Substitutions in a nanobody against the ABM domain-containing protein of Pseudonocardiaceae

The target is an ABM domain-containing protein from Pseudonocardiaceae, and the sequence used here may be one domain of it. The binder is a nanobody. Every structure and every verdict on binding below is computed, not measured in a laboratory.

Target sequence: MTTTETGVFRVLLEIDIGDTPPSDFFAAWDRMAATAGRAPGILAQSLNAHTRETGRYFVVSEWDTPEDFRAFSAGEAHEELAKALKALGRTVSMTGMRQVRTSPPADPEERP
Starting nanobody sequence: EVQLVESGGGLVQAGGSLRLSCVASGIFANLDQMAWYRQPPGNERDWVATIFDEYKWYADSVKGRFTVSRDNAKNTLYLQMNSLEPEDTATYYCWDQVQKIWGQGTLVTVSS

Predicted complex (target, then binder):
């Protein structure tokens, strides 16, 4: 059996925006997300707030391949948008992950 | 406060080799997600190589000739450049993908 070549690649980005107004940060993220949404290999992206810590956010992006993520992150449009985001928050960590299992929701007819 | 300092550039004849170093310093210095870029004279900055966790990627123009590596004990990112061509002439920069910080660059000149 060959290696698993098709697992979704995910990047989890943790950001602390400190005292930046969240609306400024959301606007900057929305611009980045619009550009990322047109990138080859993009599957999904979300911005998530920490449930307890104010100013703490998590971005999840999902890609067909790690190379698709790398190509987007090296692009000129990404560079300009990344500068804007860096001005509004500090990247705490970045984690790459390969999907190894998935479980879709049950068929609606199988739920009570 | 991460700082990146490149070194190892210089003049080399075509076919030759150089090894560039990028020393990272500061409390959050980390070599897990780093890249090399280059800017040829009068041109835009181009992506060269990326190290992201266990992944290594190279631009097509340098595959097989350049190798990115790191030594965590020395907080140093390396770019080994073999079989250099005049088209490799550029200022080379390292990039910290997490902190969004560039180094100041080191000049490589490849003469025929």
């Amino acid at each position: 059996m060959t290696t698993t070549e098709t697992g979704v690649f995910r990047v989890l980005l943790e950001i602390d925006i400190g005292d930046t107004p969240p609306s400024d940060f959301f606007a900057a993220w929305d611009r980045m997300a619009a550009t990322a949404g047109r990138a080859p290999g993009i599957l999904a992206q979300s911005l998530n707030a920490h449930t307890r810590e104010t100013g703490r956010y998590f971005v999840v992006s999902e890609w067909d391949t790690p190379e698709d993520f790398r190509a987007f992150s090296a692009g000129e449009a990404h560079e300009e948008l990344a500068k804007a985001l860096k001005a509004l928050g500090r990247t705490v960590s970045m984690t790459g992950m390969r999907q190894v299992r998935t479980s879709p929701p049950a068929d609606p007819e199988e739920r009570p | 406060e991460v700082q990146l300092v490149e070194s190892g550039g210089g003049l080399v004849q075509a076919g030759g080799s150089l090894r560039l170093s990028c020393v990272a310093s500061g409390i959050f210095a980390n070599l897990d997600q780093m890249a090399w870029y280059r800017q040829p004279p009068g041109n835009e900055r181009d992506w060269v190589a990326t190290i992201f966790d266990e992944y290594k990627w190279y631009a097509d123009s340098v595959k097989g000739r350049f190798t990115v590596s790191r030594d965590n004990a020395k907080n140093t990112l390396y770019l080994q450049m073999n079989s250099l061509e005049p088209e490799d002439t550029a200022t080379y920069y390292c990039w910290d993908q997490v902190q969004k910080i560039w180094g100041q660059g080191t000049l490589v000149t490849v003469s025929s």

Residues are numbered sequentially along each chain, so the antibody numbers follow no standard scheme. The site on the target combines helical residues, among them P66, F69, R70, S73, A74, E79, A82, K83 and K86, with strand residues, among them F9, V11, R90, T91, M94, T95 and G96. It therefore offers a greasy patch around F9, F69 and M94, and a positively charged edge at K83, K86 and R90.

In the starting model, the binder's CDR2 covers much of the greasy patch. F52 lies against the target's F9, F69, M94 and G96, Y55 covers F9 and P66, and W57 spans P66, E67 and R70. In CDR3, Q97 reaches S73 and M94, V98 meets T91, and K100 sits by A82 and K86. Framework residue W47 rests on R70 and A74, while the binder's E44 lies near the target's E76, a pairing of like charges. In each round, one or more substitutions are made in the parent sequence, which is the best design so far.

The first round introduces Q97H in CDR3. In the parent sequence, Q97 hydrogen-bonds with the target's S73 and lies against M94. Binding was evaluated for Q97H, which is predicted to hurt binding severely. No reliable placement emerges for H97, so its contacts cannot be read. A plausible reason is that the rigid, polar ring of histidine suits the surface near M94 less well than the flexible chain of glutamine. The parent sequence is unchanged.

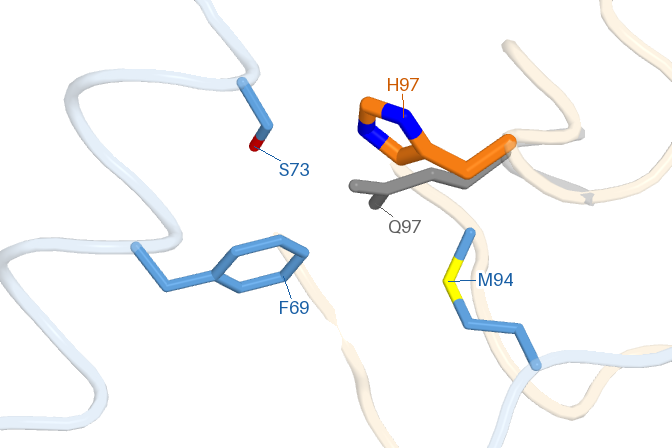
Close-up of Q97H laid onto the earlier design's pose, with the old side chain gray, the new one orange and the target's F69, S73 and M94 blue. Only one of the repeated predictions is pictured each time, with dashes for its possible hydrogen bonds; some don't hold up in repeat predictions, and the text doesn't count them.

The next round moves along CDR3 to K100A. The lysine lies over the target's A82 and K86, and its backbone hydrogen-bonds with K86. Flag on K100A: a predicted affinity gain, and a plain one. The new alanine keeps its contact with A82 but loses those with K86. The likely reason is charge, since K100 places a positive group beside a positive lysine of the target and alanine removes it. K100A is carried forward.

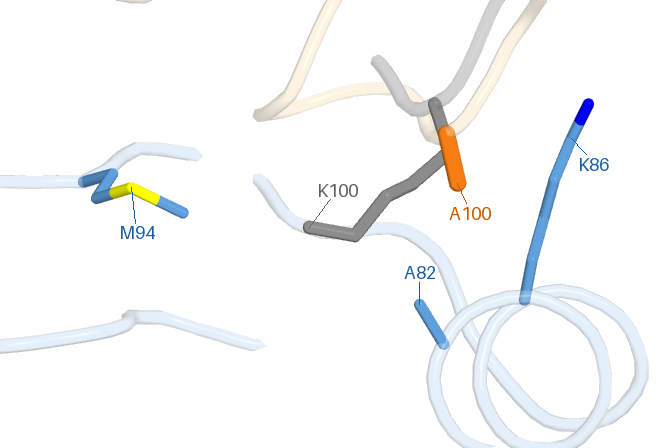
Close-up of K100A, with the target's A82, K86 and M94.

Y55V then changes CDR2, where the tyrosine covers the target's F9 and P66. If Y55V is introduced into the binder, binding to the target is predicted to weaken greatly. V55 makes no lasting contact with the target. Valine is much smaller and has no ring, so it probably cannot cover the surface that tyrosine covers. The substitution is dropped.

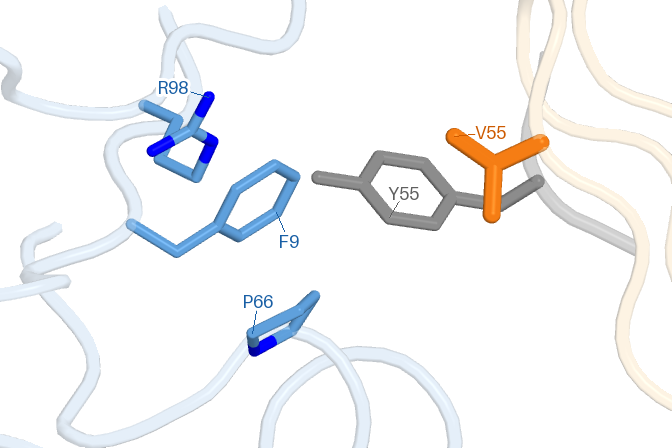
Close-up of Y55V, with the target's F9, P66 and R98.

F28I follows in CDR1, where F28 rests on the target's R90 at the edge of the site. Bearing the F28I substitution, the binder is predicted to bind the target with about the same strength. I28 no longer holds a steady contact with R90, which suggests that the contact contributes little. The parent sequence keeps F28.

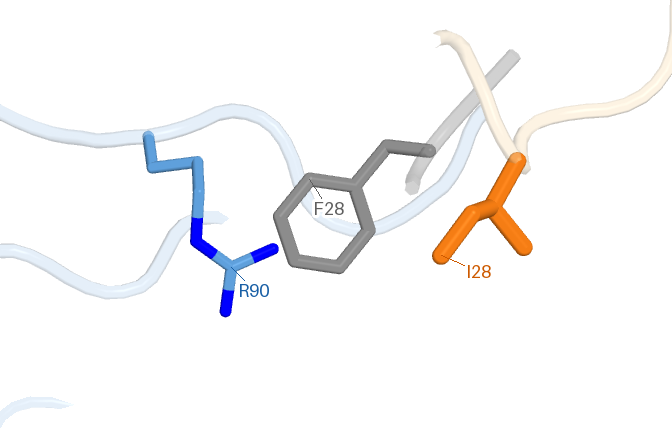
Close-up of F28I, with the target's R90.

F52E tests the centre of CDR2, where F52 sits among the target's F9, F69, M94 and G96. The binder is changed by F52E, and what follows for predicted binding is severe impairment. The model gives no trustworthy position for E52. The inferred cause is the placing of a negative charge in a largely nonpolar, aromatic environment. F52 stays.

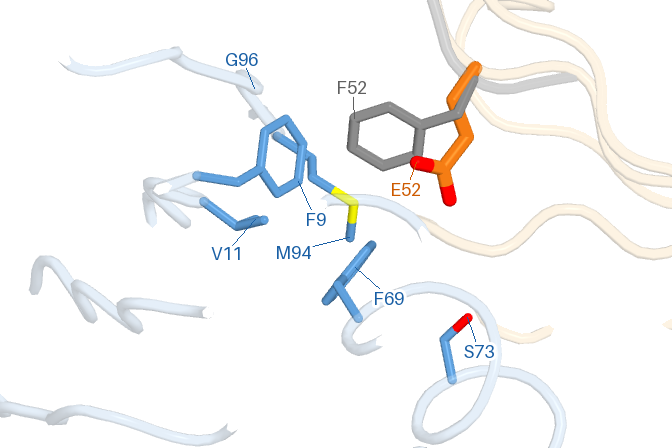
Close-up of F52E laid onto the earlier design's pose, with the target's F9, V11, F69, S73, M94 and G96.

The next round returns to CDR3 with Q97H+A100P. In the current parent sequence, Q97 lies against the target's M94 and A100 against A82. Predicted engagement of the target by the Q97H+A100P variant wanes, by a plain margin. H97 only grazes S73 and M94, while P100 touches both A82 and K86. The weak hold of H97 may contribute, but the pair does not show how the loss divides between the two substitutions. Neither is kept.

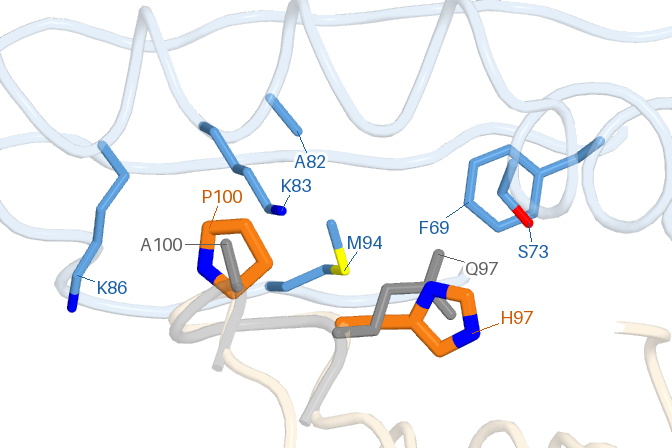
Close-up of Q97H+A100P, with the target's F69, S73, A82, K83, K86 and M94.

F52N+I101M changes CDR2 and CDR3 together. F52 again fills the space between the target's F9, F69, M94 and G96, whereas I101 only brushes K86. Binding was evaluated for F52N+I101M, which is predicted to hurt binding severely. Neither new residue has a dependable placement. Asparagine is small and polar, a poor substitute for phenylalanine on a greasy patch, and this is the likelier source of the loss, although I101M is not tested alone. The parent sequence stands.

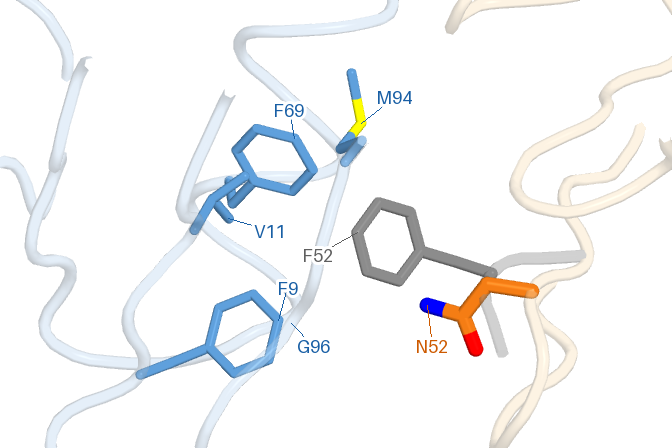
Close-up of F52N laid onto the earlier design's pose, with the target's F9, V11, F69, M94 and G96.

T50I lies at the start of CDR2, where T50 touches the target's R70. Flag on T50I: a probable no-op for affinity, according to the prediction. I50 still lies against R70. Because the contact survives the change from a polar to a nonpolar side chain, the position appears tolerant. T50 is retained.

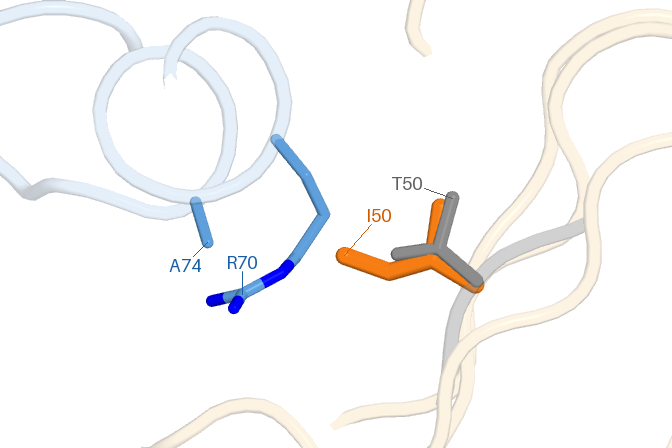
Close-up of T50I, with the target's R70 and A74.

K56L+Q99N joins a CDR2 residue with no steady target contact to a CDR3 residue whose side chain hydrogen-bonds with the backbone of the target's T91. If K56L+Q99N is introduced into the binder, binding to the target is predicted to improve plainly. L56 still touches nothing on the target, while the backbone of N99 now hydrogen-bonds with K86. The new bond may help, but the two substitutions are never separated, so neither can be given the credit. Both enter the parent sequence.

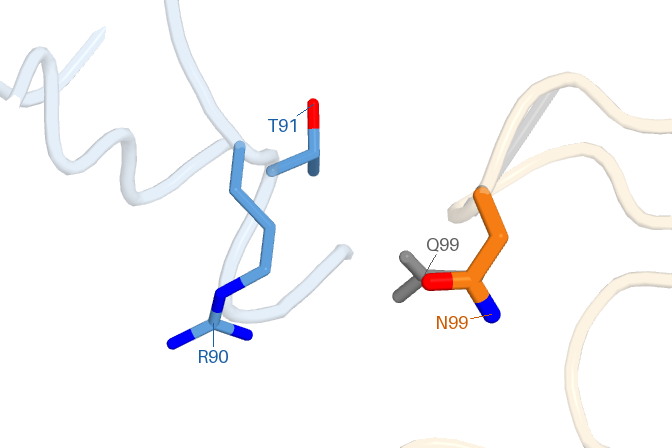
Close-up of Q99N, with the target's R90 and T91.

E54D shortens an acidic CDR2 side chain that has no steady contact with the target. Bearing the E54D substitution, the binder is predicted to bind the target with roughly unchanged strength. D54 also makes no lasting contact, although the binder's F52 now reaches the target's T95. Charge is conserved at a residue outside the direct interface, which fits the small effect. E54 remains.

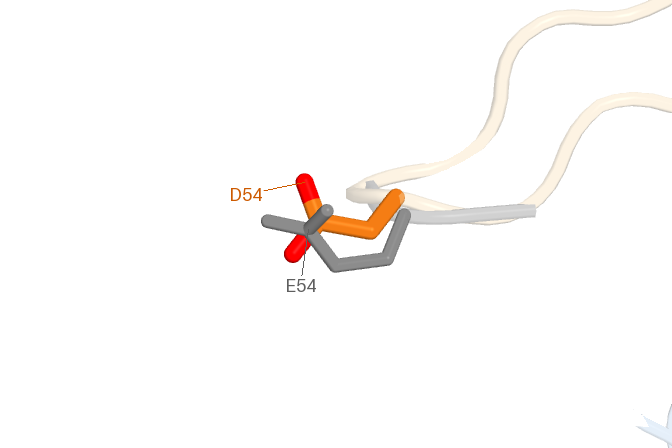
Close-up of E54D, where no target residue is close enough to be drawn.

V98S exchanges a nonpolar CDR3 residue that lies against the target's T91 and M94. The binder is changed by V98S, and what follows for predicted binding is no clear net effect. S98 keeps its contact with M94, and its backbone hydrogen-bonds with K86 and T91. Elsewhere, the binder's D53 gains a hydrogen bond with T95, whereas N99 loses its backbone bond with K86 and Q97 leaves M94. Gains and losses probably offset one another. V98 is kept.

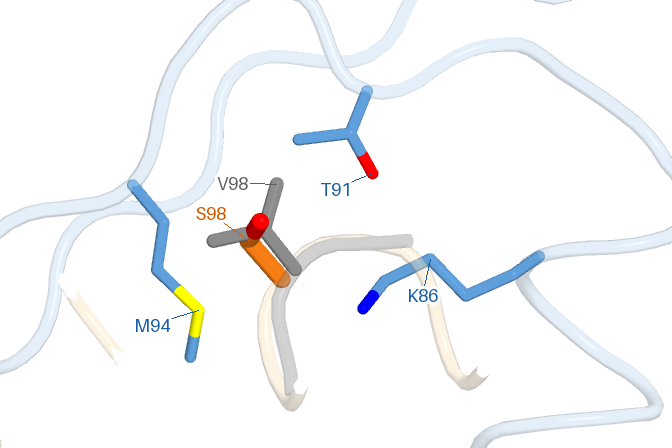
Close-up of V98S, with the target's K86, T91 and M94.

F52I returns to the centre of CDR2, where F52 now touches the target's V11 as well as F9, F69, M94 and G96. Predicted engagement of the target by the F52I variant wanes severely. I52 has no reliable placement. Isoleucine is nonpolar, so greasiness alone appears insufficient here; the flat aromatic ring of phenylalanine probably matters too. The parent sequence is unchanged.

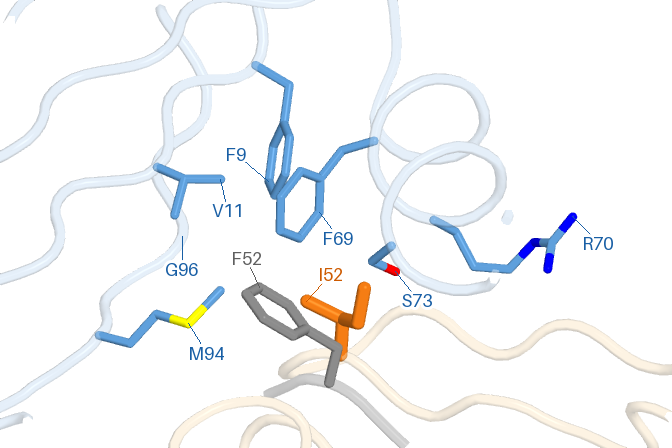
Close-up of F52I laid in place of F52, with the target's F9, V11, F69, R70, S73, M94 and G96.

Y55M+N99S pairs the CDR2 tyrosine over the target's F9 and P66 with the CDR3 asparagine whose backbone hydrogen-bonds with K86. Binding was evaluated for Y55M+N99S, which is predicted to hurt binding severely. M55 still covers F9 and P66, but S99 has no steady contact, the whole pose shifts, and the binder's A100 loses its contacts with A82 and K86. The loosened CDR3 may account for the loss, though the pair leaves the share of each substitution open. Both are set aside.

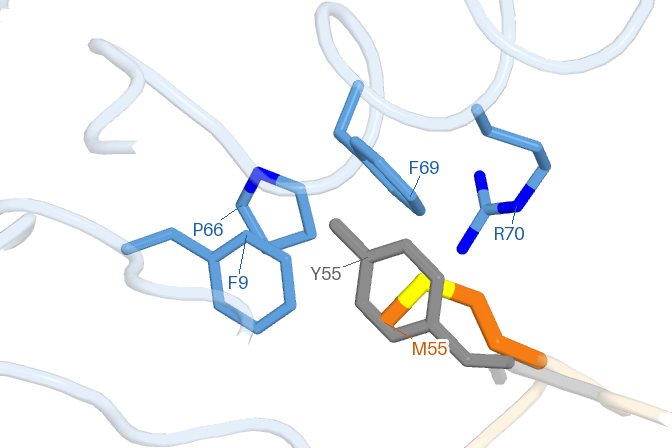
Close-up of Y55M, with the old binder laid onto the new pose and the target's F9, P66, F69 and R70.

D53Y replaces a CDR2 aspartate whose side chain hydrogen-bonds with the backbone of the target's G96. Flag on D53Y: a large predicted affinity loss. Y53 bonds instead with the backbone of M94 and lies against T95, and the binder's W57 gains contact with E67. These contacts do not explain so large a loss. The greater bulk of tyrosine may strain the fit, but that is only a possibility. D53 stays.

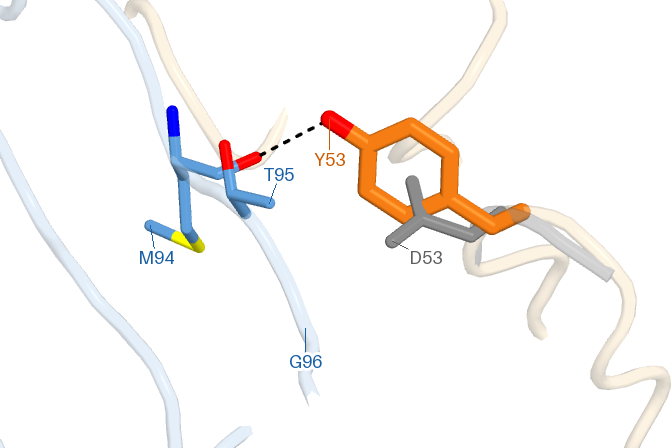
Close-up of D53Y, with the target's M94, T95 and G96.

Y55E puts an acid at the tyrosine that covers the target's F9 and P66. If Y55E is introduced into the binder, binding to the target is predicted to weaken plainly. E55 finds no steady contact, and the binder's F52 and W57 lose F9 and P66 respectively. New contacts, including one between the binder's W95 and the target's E79, do not make up for this. A charged side chain is probably ill suited to these nonpolar neighbours. Y55 is retained.

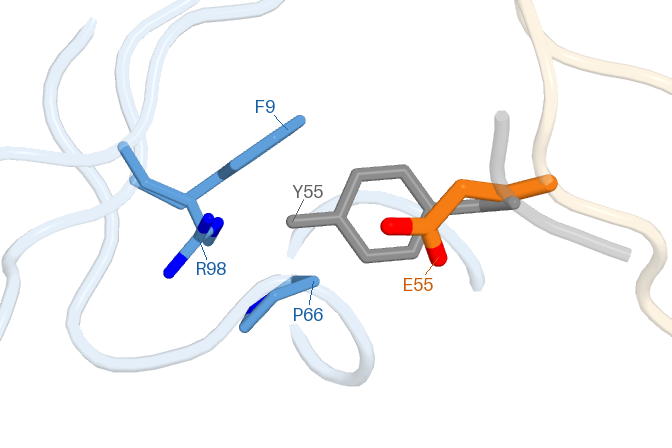
Close-up of Y55E, with the target's F9, P66 and R98.

Q33Y enlarges a CDR1 residue whose side chain hydrogen-bonds with the backbone of the target's M94 and also lies against M94. Bearing the Q33Y substitution, the binder is predicted to bind the target less strongly, by a plain margin. Y33 preserves both contacts. Around it, the binder's E54 gains a salt bridge with R98, but R45 loses one with E79 and D53 loses its bond with G96. The larger residue may disturb its neighbours. Q33 remains.

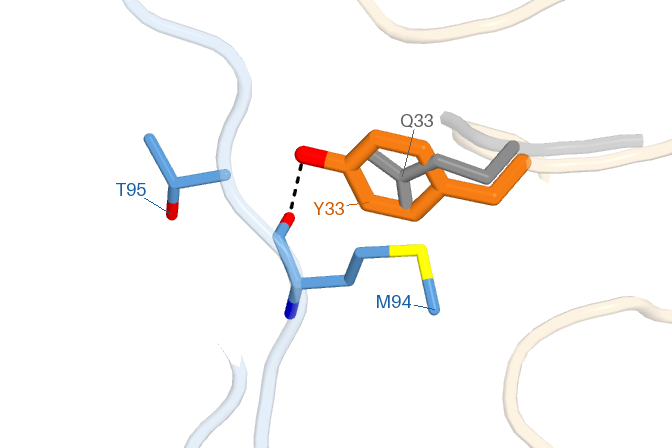
Close-up of Q33Y, with the target's M94 and T95.

Q97M brings a nonpolar side chain to the CDR3 position that faces the target's M94. The binder is changed by Q97M, and what follows for predicted binding is a plain enhancement. M97 keeps the contact with M94, while the binder's F52 and D53 both gain contact with T95 and Y37 hydrogen-bonds with the backbone of A74. Methionine is flexible and nonpolar, which probably suits M94 better than the polar end of glutamine. Q97M joins the parent sequence.

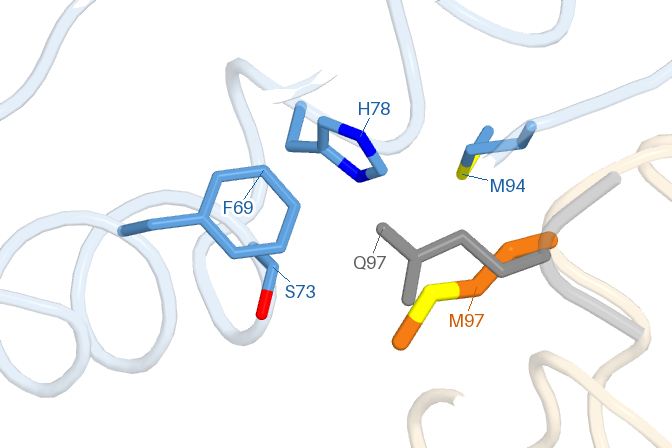
Close-up of Q97M, with the target's F69, S73, H78 and M94.

F28W revisits the CDR1 residue resting on the target's R90. Predicted engagement of the target by the F28W variant persists, with little change. W28 also lies against R90. The larger ring brings no evident benefit, which suggests that this edge contact has little influence. The parent sequence keeps F28.

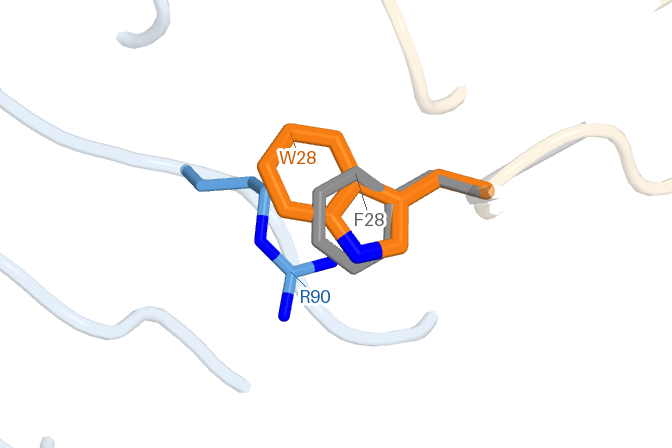
Close-up of F28W, with the target's R90.

F28D+A100L combines the same CDR1 position with CDR3. F28 touches the target's R90; A100 lies against A82, K83 and K86, and its backbone hydrogen-bonds with K86. Binding was evaluated for F28D+A100L, which is predicted to hurt binding severely. D28 has no steady contact, while L100 keeps A82 and K86, including the backbone bond, but not K83. The binder's Y37, F52 and D53 also lose contacts with A74 and T95. Leucine's extra bulk may be responsible, but the pair cannot settle it. Neither substitution is adopted.

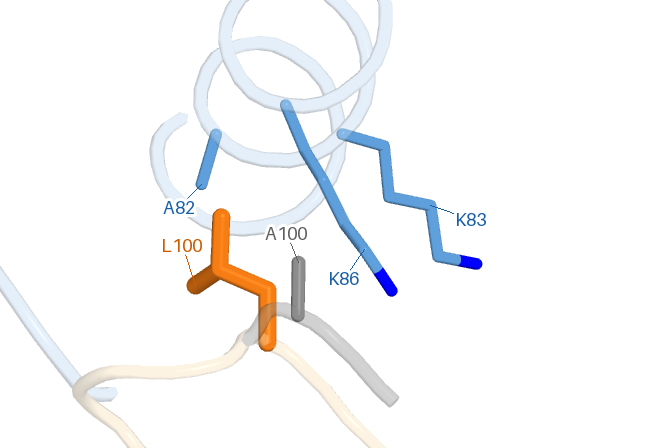
Close-up of A100L, with the target's A82, K83 and K86.

The best design overall is therefore the parent sequence that carries K56L, Q97M, Q99N and K100A, and it is predicted to bind far more strongly than the starting nanobody.

Final nanobody sequence: EVQLVESGGGLVQAGGSLRLSCVASGIFANLDQMAWYRQPPGNERDWVATIFDEYLWYADSVKGRFTVSRDNAKNTLYLQMNSLEPEDTATYYCWDMVNAIWGQGTLVTVSS

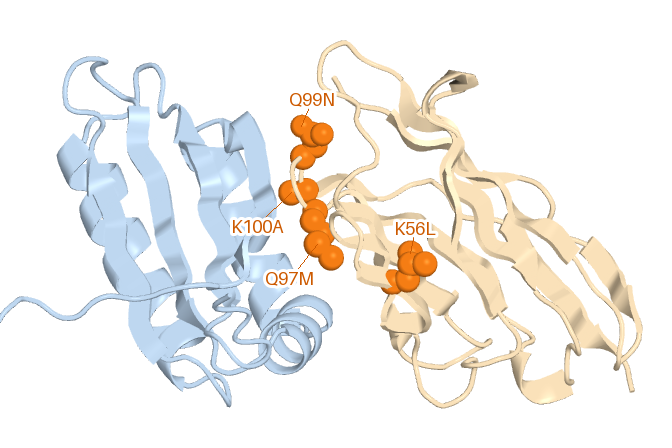
The whole final complex, with the target pale blue, the binder pale orange and the side chains that differ from the start shown as orange spheres.

Taken together, the predictions favor a binder that sets aromatic side chains on the target's greasy patch. Position 52 is the most demanding: it wants phenylalanine against F9, V11, F69 and M94, and acidic, small polar and branched nonpolar replacements all accompany severe losses, with the asparagine case tested only in a pair. Position 55 favors tyrosine over F9 and P66. Valine and glutamate lose that cover, and methionine keeps it but fails alongside N99S. Aspartate at 53 and glutamine at 33 are worth keeping, since each bonds with the target's strand backbone and tyrosine is worse at both.

In CDR3, position 97 favors a flexible, nonpolar side chain against M94, and histidine is best avoided. Position 100 favors a small, uncharged residue near K83 and K86. Lysine is less suitable there, while proline and leucine are doubtful because they are tested only in company. Asparagine at 99 comes with a gain, but its share remains unseparated from that of leucine at 56.

Other positions leave more freedom. Position 28 accepts isoleucine or tryptophan, position 50 isoleucine, position 54 aspartate and position 98 serine, all with little predicted change. The tryptophans at 47, 57, 95 and 102 also touch the target in the final model, but none is varied, so their importance is untested. The predictions thus favor protecting the aromatic core in CDR2, matching M94 with a nonpolar partner, and keeping positive charge away from the target's lysines.